# Redesigning a minibinder against a Pseudoalteromonas lipoprotein

The target, a lipoprotein from Pseudoalteromonas: MKWMMALTTVSVIGIGLACNSIYSEFKFLQSNQNVQEISSSMYESIIWHIDIYNNPTFYSKTSQYFDDELINTVEYQQLQILASKQSTPMVYINVSNKDLLQTKLHFRKVLKIKADTKLFAQQK

The starting binder: NPGESEEEFIYRLLFASLKERMMAAIDIFTRGVVEEWRKEVGNEEAYQEAVAMIEEGKEIIRNLDPDKVSLLDVFAEFYKFNYDLGVFMDNN

Here is the predicted structure of the unmutated complex.
């Protein structure tokens, strides 16, 4: 009973957090119903996924999409699908008050650092 | 998709996002509880089975089809998985 109660509590908390995050994502998509650039939260979600899983296919696809320094909602969906197929789920990181330009500069730095680390790791 | 309304497109995006969130919650929160259970009980065979149950639970959620089930079914699978794993851990 102890561990069943612990995991039941985790599931209620997880569902509650997911509801809040899904509501935020819905409001974003509803206000910008067309193909457009993703939010700061979505850029941070991609960063988090790269940092946690370090998946080379996901990283490569992300870098390809960001070649023009813009990731749109369709490309983000493709990244979600890719992560799901690889058993590495994406997590939505809500940073709705964060500046998009600053987030993209950070995003660019993270991609560059991962490229350098990947090359270093391959040399070992 | 051809013929898909904007509402249907948004729904499919939210469905995919919810699946990802539930699988990530398994990797972070559920796995964290399993690790605490491992420390307390120390049964390595049961631990390996719990890890296998985690991967199976993620696979079930990943394969949920938005054309066949609703957002509520994603929540239900996440809840059921955690409940069943917790019962397993209580019995081992």

All structures and outcomes here were computed rather than measured, and may not reflect real binding.

## 1. E6Y + A24S + F75K + D90E

In the binder's third helix, F75 lay against target I15 and C19, and D90 hydrogen-bonded to the backbone of target M1 through M4. In its first helix, E6 and A24 had no stable partners.

Binding was predicted to deteriorate relative to the parent, the best design so far. E90 kept the backbone bonds and Y6 reached target N32 through N34, but K75 lost target C19. A charged lysine probably suited that nonpolar patch poorly.

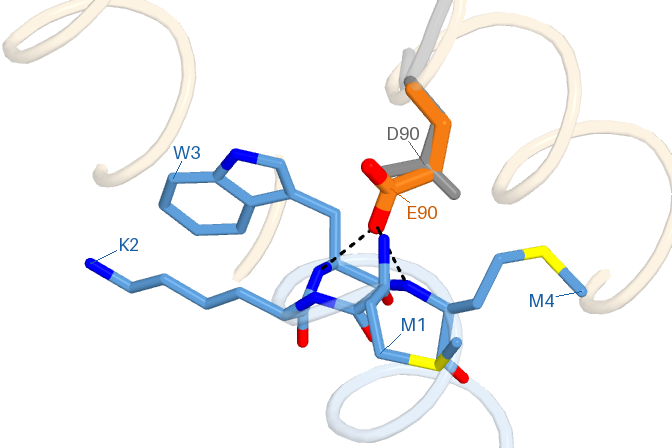
D90E beside target M1 through M4, with the old binder overlaid on the new pose, the old side chain gray, the new one orange and target residues blue. These views use one predicted model apiece and draw its polar contacts as dashes; the text goes by what most predictions agree on, which may be fewer bonds.

## 2. L14Q + D27H + F78Y + Y83S

Binder L14 touched target E25 and F26, F78 touched target S11 and I15, and Y83 covered target M4. D27 had no steady partner.

This variant seemed, in the prediction, to bind less strongly than the parent. Y78 preserved its contacts, but Q14 kept only target F26, and S83 merely grazed target M4 and T8. Replacing hydrophobic surface with polar groups may explain the decline.

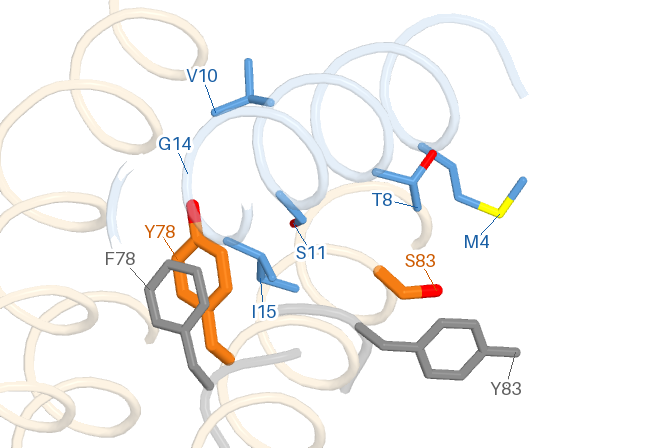
F78Y + Y83S near target M4, T8, S11 and I15.

## 3. F29L + W37F + G86A

Binder F29 rested on target V10 and L17, and W37 on target W3. G86, in the third helix, only brushed target W3, M4 and L7.

The variant was expected to bind more tightly and became the parent. L29 settled against target V10 and I13, F37 retained target W3, and A86 fitted against target M4 and L7. Alanine both stabilizes a helix relative to glycine and can fill a small gap, though no change was tested alone.

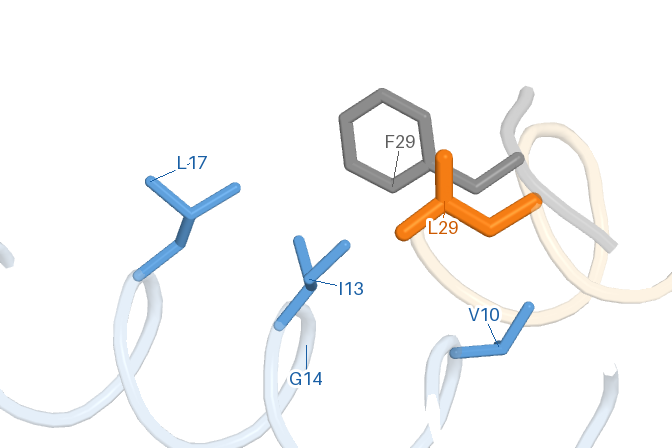
F29L among target V10, I13, G14 and L17.

## 4. F9T + L13A + E40Y + K58R

Binder F9 touched target V74, and L13 touched target L29 and Q77. E40 formed a salt bridge with target K2 and leaned on W3, while K58 was free.

Predicted binding held steady, and the parent was kept. T9 met target Q77, A13 made only glancing contacts, and Y40 retained target W3. The salt bridges from binder E40 to target K2 and binder R21 to target E25 both disappeared, suggesting that neither was indispensable here.

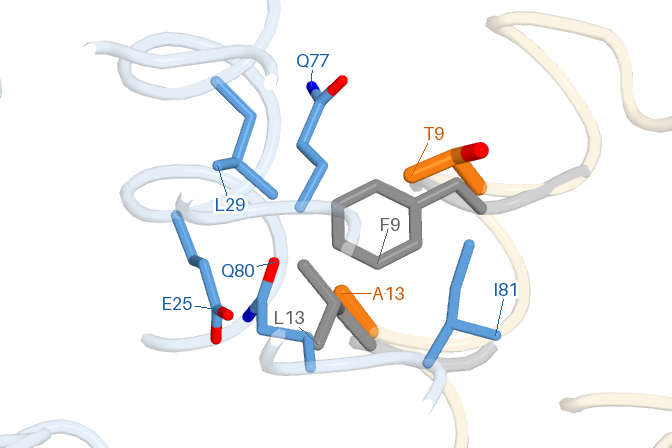
L13A + F9T near target E25, L29, Q77 and Q80, with the old binder overlaid on the new pose.

## 5. D27E + E36D + A86L + V87A

Binder A86 sat against target M4 and L7, and E36 against target W3. D27 and V87 grazed target P89 and M4, respectively.

The model suggested far weaker binding than the parent's and could not place the variant reliably. Leucine may have been too large for the space alanine filled, but there were no dependable contacts to check.

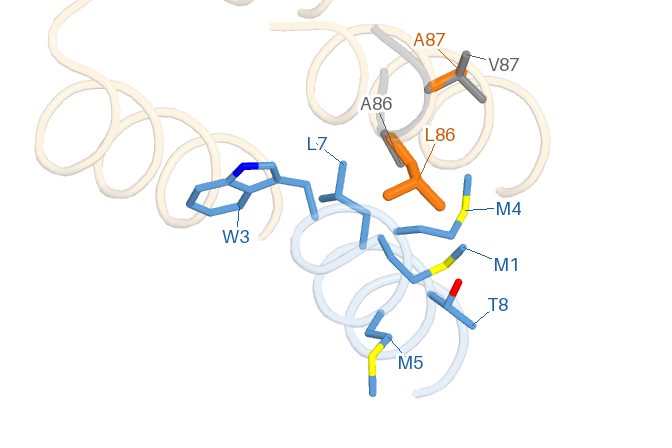
A86L + V87A near target W3, M4 and L7, with the variant overlaid on the parent's pose.

## 6. R12K + L14F + F75L

Binder R12 skimmed target Q77, L14 touched target E25 and F26, and F75 spanned target I15, A18 and C19.

The variant was predicted to bind less tightly. K12 had no partner, F14 reached target I22, F26 and L29, and L75 retained only target I15. Leucine, like lysine earlier, missed target C19, so the breadth of the phenylalanine ring at 75 may have mattered.

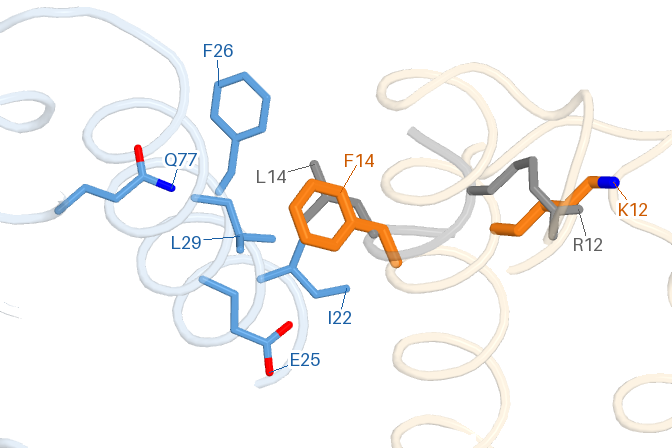
L14F + R12K near target I22, E25, F26, L29 and Q77.

## 7. M23E + L85N + V87L

Binder M23 lay on target P89 and L85 on target L7, while V87 just reached target M4.

Computed binding deteriorated sharply, and no trustworthy pose emerged. E23 and N85 both put polar groups where hydrophobic side chains had met nonpolar partners, a plausible but unconfirmed cause.

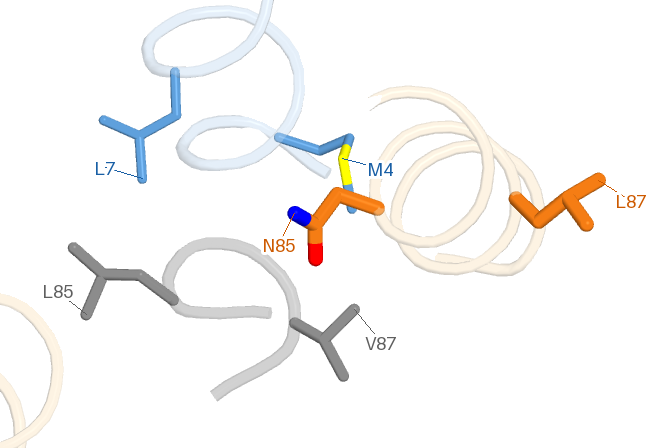
L85N + V87L beside target M4 and L7, with the variant overlaid on the parent's pose.

## 8. R12V + F37Y + N82Y

Binder R12 grazed target Q77, F37 rested on target W3, and N82 hydrogen-bonded to target S11.

The prediction was for much weaker binding than the parent's. Y37 still touched target W3, while Y82 spread over target L7, V10 and S11 without the hydrogen bond. Binder R21 lost target I22, and binder V33 lost target A6. The bulky ring at 82 may have disturbed the fit between the helices.

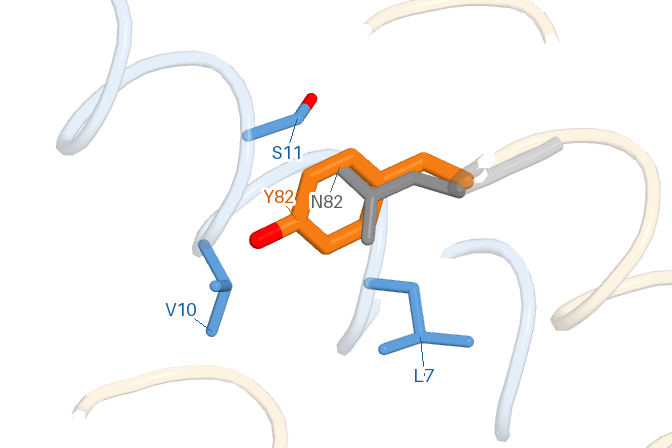
N82Y against target L7, V10 and S11, with the old binder overlaid on the new pose.

## 9. A24I + E36M + L85I + A86I

Binder A24 brushed target P89 and V91, and E36 touched target W3. L85 and A86 both met target L7, with A86 also on M4.

The variant was expected to bind far less tightly, and its placement was uncertain. Isoleucine branches close to the backbone, making it awkward in tight helical packing. Position 86 had again been enlarged, so crowding was a possible cause.

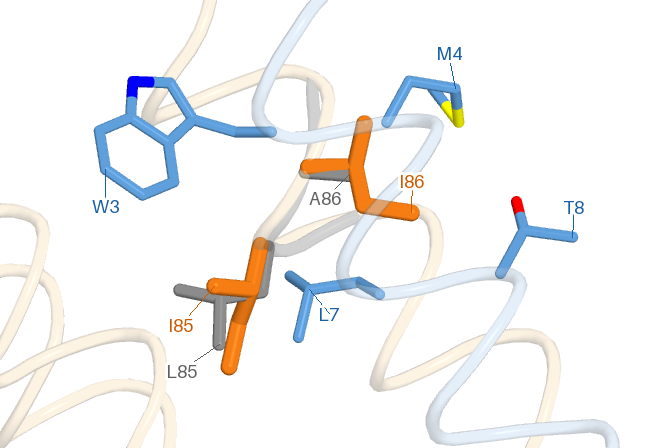
A86I + L85I near target W3, M4, L7 and T8, with the variant overlaid on the parent's pose.

## 10. E20H + R21P + V33L + A86I

Binder E20 touched target Q80, S84 and P89 and bonded to the M90 backbone. R21 lay along target A18, I22 and Y92, hydrogen-bonding to S21 and pairing with E25. V33 and A86 both met target L7.

Predicted binding fell steeply, with no reliable pose. Proline could have disrupted the first helix while removing arginine's interactions, and position 86 again carried a larger side chain.

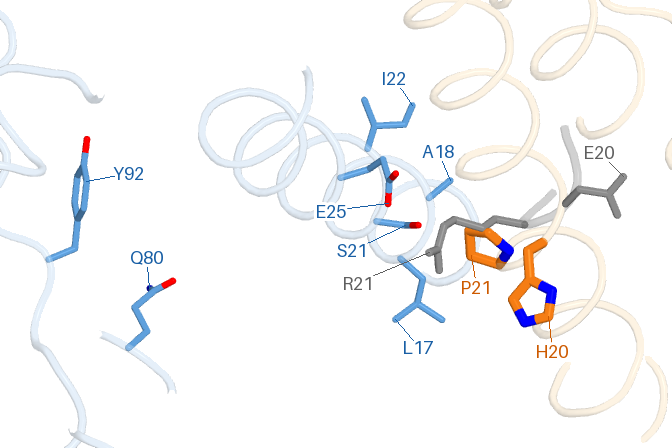
R21P + E20H near target A18, S21, I22, E25 and Q80.

## 11. S17T + R21Y + M23S + E40I

Binder S17 hydrogen-bonded to target E25, which also paired with binder R21. M23 touched target P89, and E40 met target K2 and W3.

In the model, this variant bound less strongly than the parent. T17 moved onto target I22, Y21 kept only A18, S23 lost contact and I40 kept only W3. Since variant 4 had tolerated losing both salt bridges, the wider loss of packing and hydrogen bonds seemed the likelier cause.

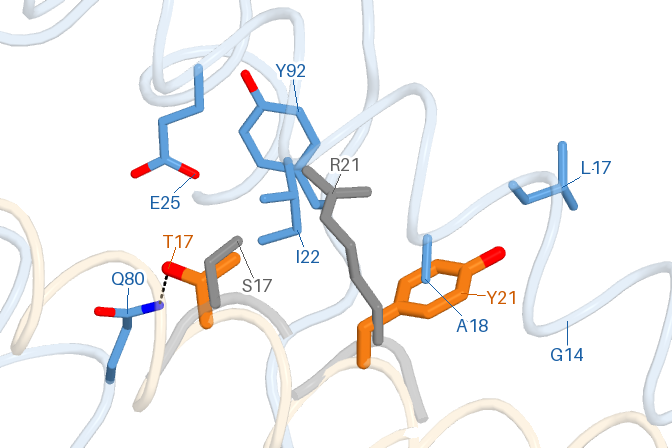
R21Y + S17T near target A18, I22, E25 and Y92.

## 12. F9E + I10N + L18F + R62K

Binder F9 touched target V74, I10 touched target F26 and L29, and L18 touched target I22. In the second helix, R62 bonded to the backbone of target S84.

The computed result was looser binding. F18 added target A18 and C19, but N10 and K62 had no steady partners, and E9 only grazed target I81. Polar replacements probably loosened the start of the first helix, where binder L13, L14 and S17 also lost contacts.

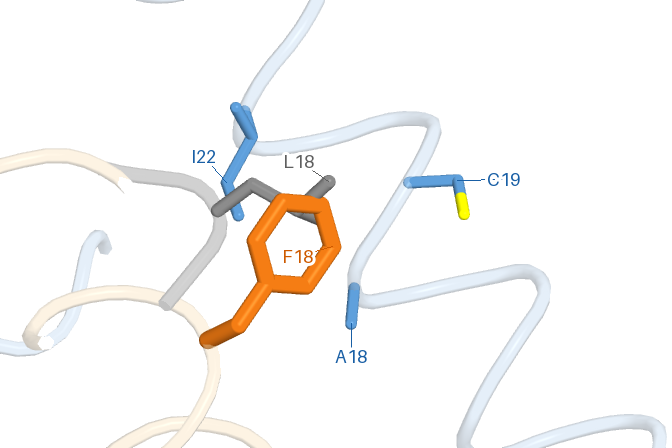
L18F against target A18, C19 and I22.

## 13. I10E + L14F + A52S + N82Q

Binder I10 and L14 shared target F26, and N82 hydrogen-bonded to target S11. A52, in the second helix, had no lasting contact.

Binding was predicted to deteriorate greatly, and the model found no convincing arrangement. A carboxylate beside target F26 and L29 may have been unfavorable, as may a longer side chain at 82, but their effects could not be separated.

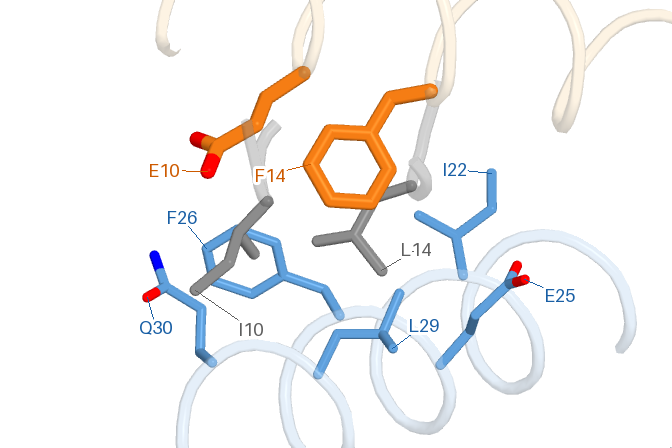
L14F + I10E near target I22, E25, F26 and L29.

## 14. I10E + E20L + Q48E

Binder I10 lay on target F26 and L29, E20 met target Q80, S84, P89 and the M90 backbone, and Q48 was free.

This variant appeared to bind less strongly in the prediction. E10 scarcely reached target F26, and L20 lay along target P89 through V91 without the backbone bond. Either loss may have contributed. The milder decline suggested that I10E alone did not explain variant 13.

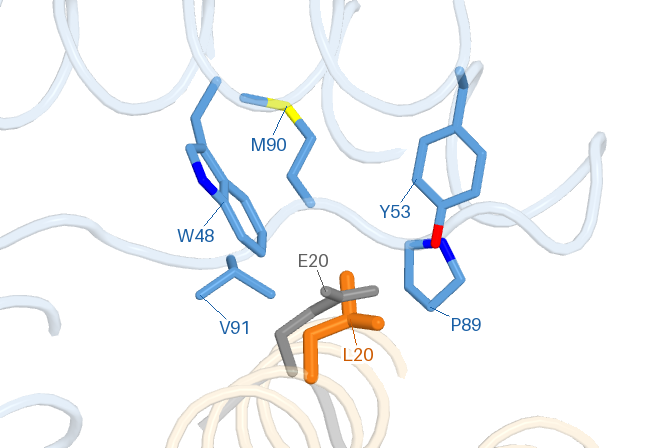
E20L beside target P89, M90 and V91, with the old binder overlaid on the new pose.

## 15. I10L + E20K + A25D + Y79F

Binder I10 touched target F26 and L29, and E20 met the target's P89 loop. A25 grazed target G14, and Y79 rested on target S11.

The variant was predicted to bind much less tightly, in a shifted pose. L10 kept only target L29, F79 retained target S11, and K20 paired with target E75, while binder R21 lost target I22 and E25. D25 pressed against target G14, where burying a charge without a partner was possibly costly.

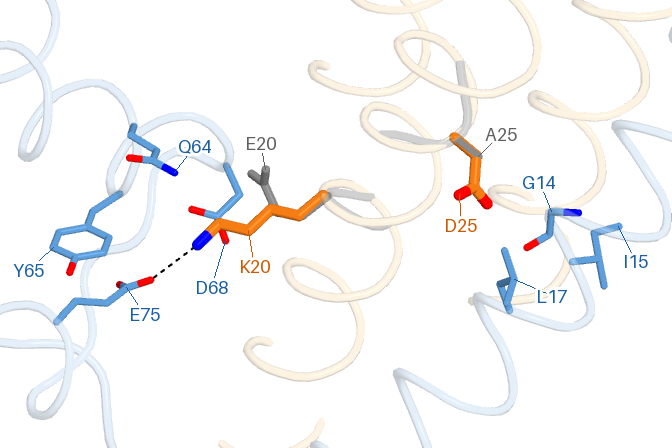
E20K + A25D near target G14, L17 and E75, with the old binder overlaid on the new pose.

## 16. K19Y + E20K + D27S + S70D

Binder E20 bonded to the backbone of target M90, and D27 brushed target P89. K19 and the loop residue S70 had no steady partners.

The model indicated far stronger binding, and this variant became the parent. The pose shifted: K20 bonded to the backbone of target S87 and touched P89, while binder R21 gained target P89, V91 and the M90 backbone. Binder I10 and L13 left target L29, and L14 left target E25. Y19, S27 and D70 made no stable contacts.

A closer grip on the target's loop may explain the gain. However, E20K had also appeared in variant 15, so any benefit depended on the accompanying changes.

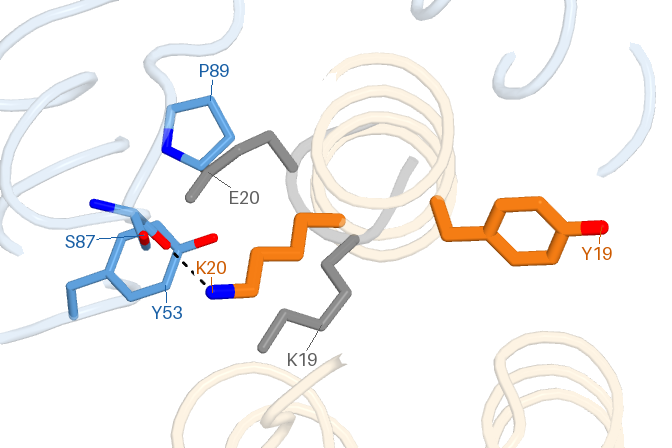
E20K + K19Y near target Y53, S87 and P89, with the old binder overlaid on the new pose.

## 17. M22L + F37D + I61F + L85I

In this parent, binder M22 touched target I15 and A18, F37 touched W3, I61 touched I52 and Y53, and L85 touched L7.

The variant was expected to bind far less tightly and had no dependable pose. Aspartate was probably a poor substitute for a ring against target W3, though the other changes also reshaped hydrophobic contacts. Every replacement of L85 had accompanied a large predicted loss.

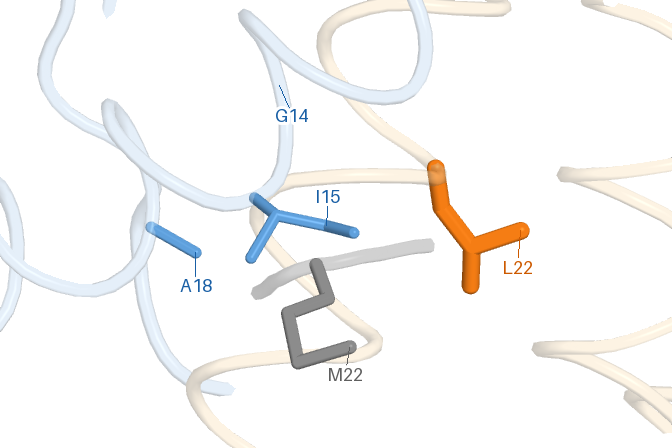
M22L near target G14, I15 and A18, with the variant overlaid on the parent's pose.

## 18. K20N + R21S + I26N + K58M

Binder K20 and R21 held the target's loop, with R21 also reaching target A18, I22 and E25. I26 touched target S11, while K58 paired with target D51 and leaned on I52.

Computed binding dropped markedly, and the pose moved. N20 bonded to the backbone of target Q80 and M90, but S21 kept only A18, N26 lost contact and M58 moved to target S87. Serine was presumably too short to span the target's helix and loop, and methionine could not replace lysine's charge.

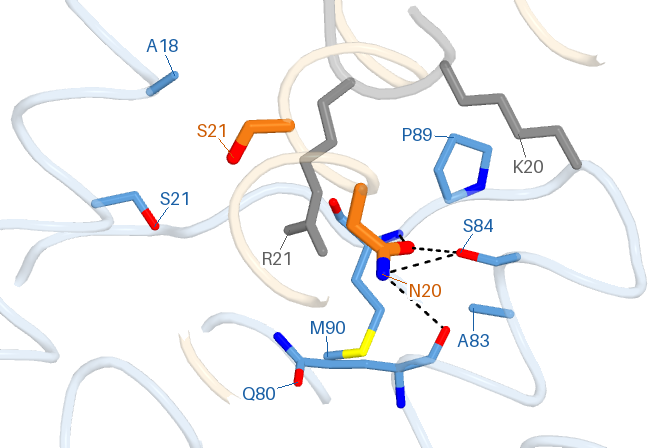
R21S + K20N near target A18, Q80, P89 and M90.

## 19. F15M + G32E + V69D + Y79M

Binder F15 and G32 in the first helix, V69 in a loop and Y79 in the third helix all lacked steady target contacts.

This variant was predicted to bind more strongly than the parent and replaced it. M79 grazed target S11, and the others remained without partners, so the contacts did not explain the gain. Replacing a helical glycine may have steadied the binder itself.

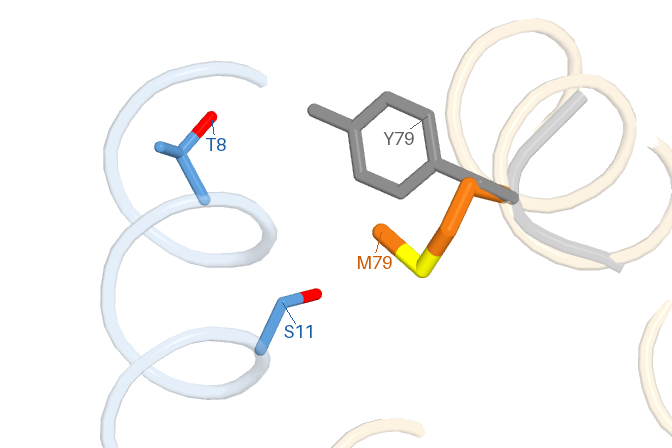
Y79M near target T8 and S11.

## The resulting design and what the target wants

Variant 19 was the best overall, carrying the changes from variants 3, 16 and 19. It had a confidently modelled interface and far better predicted binding than the starting binder.

Its sequence: NPGESEEEFIYRLLMASLYKRMMAAISILTREVVEEFRKEVGNEEAYQEAVAMIEEGKEIIRNLDPDKDDLLDVFAEFMKFNYDLAVFMDNN

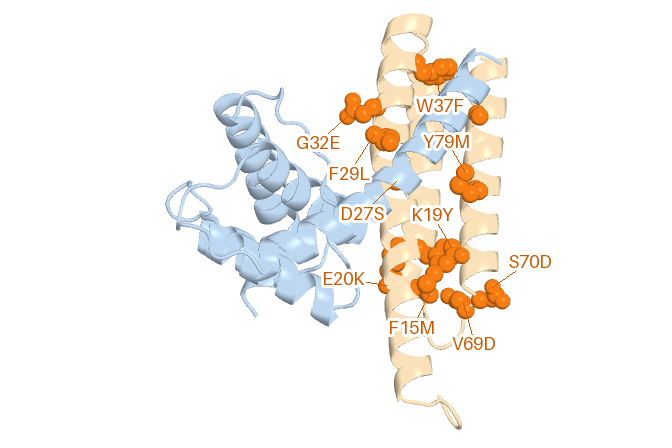
The final complex, with the target pale blue, the binder pale orange and side chains that differ from the start shown as orange spheres.

The predictions favored hydrophobic cover along the target's N-terminal helix. Binder V33, F37 and M89 met target W3, while Y83, L85 and A86 covered M4 and L7. Farther along, binder L29 met target V10 and I13, M22 and F75 met I15, and L18 met I22. Small alanines suited binder position 86 and position 25, opposite target G14.

Polar side chains held the edges. Binder K20 and R21 bonded to the backbone of the target's S87 to M90 loop, with R21 also pairing with target E25. Binder D90 bonded to the target's N-terminal backbone, and E40 paired with target K2. At a further patch, binder I28 and I61 lay on target I52, K58 paired with target D51, and R62 bonded to the backbone there. Binder E55 remained near the like-charged target D51, an untested possible weakness.

The predictions disfavored variants that enlarged binder positions 82 or 86, replaced R21, F75 or L85, or put charges against nonpolar surfaces. Because changes always came in groups, these preferences remained inferences rather than isolated effects.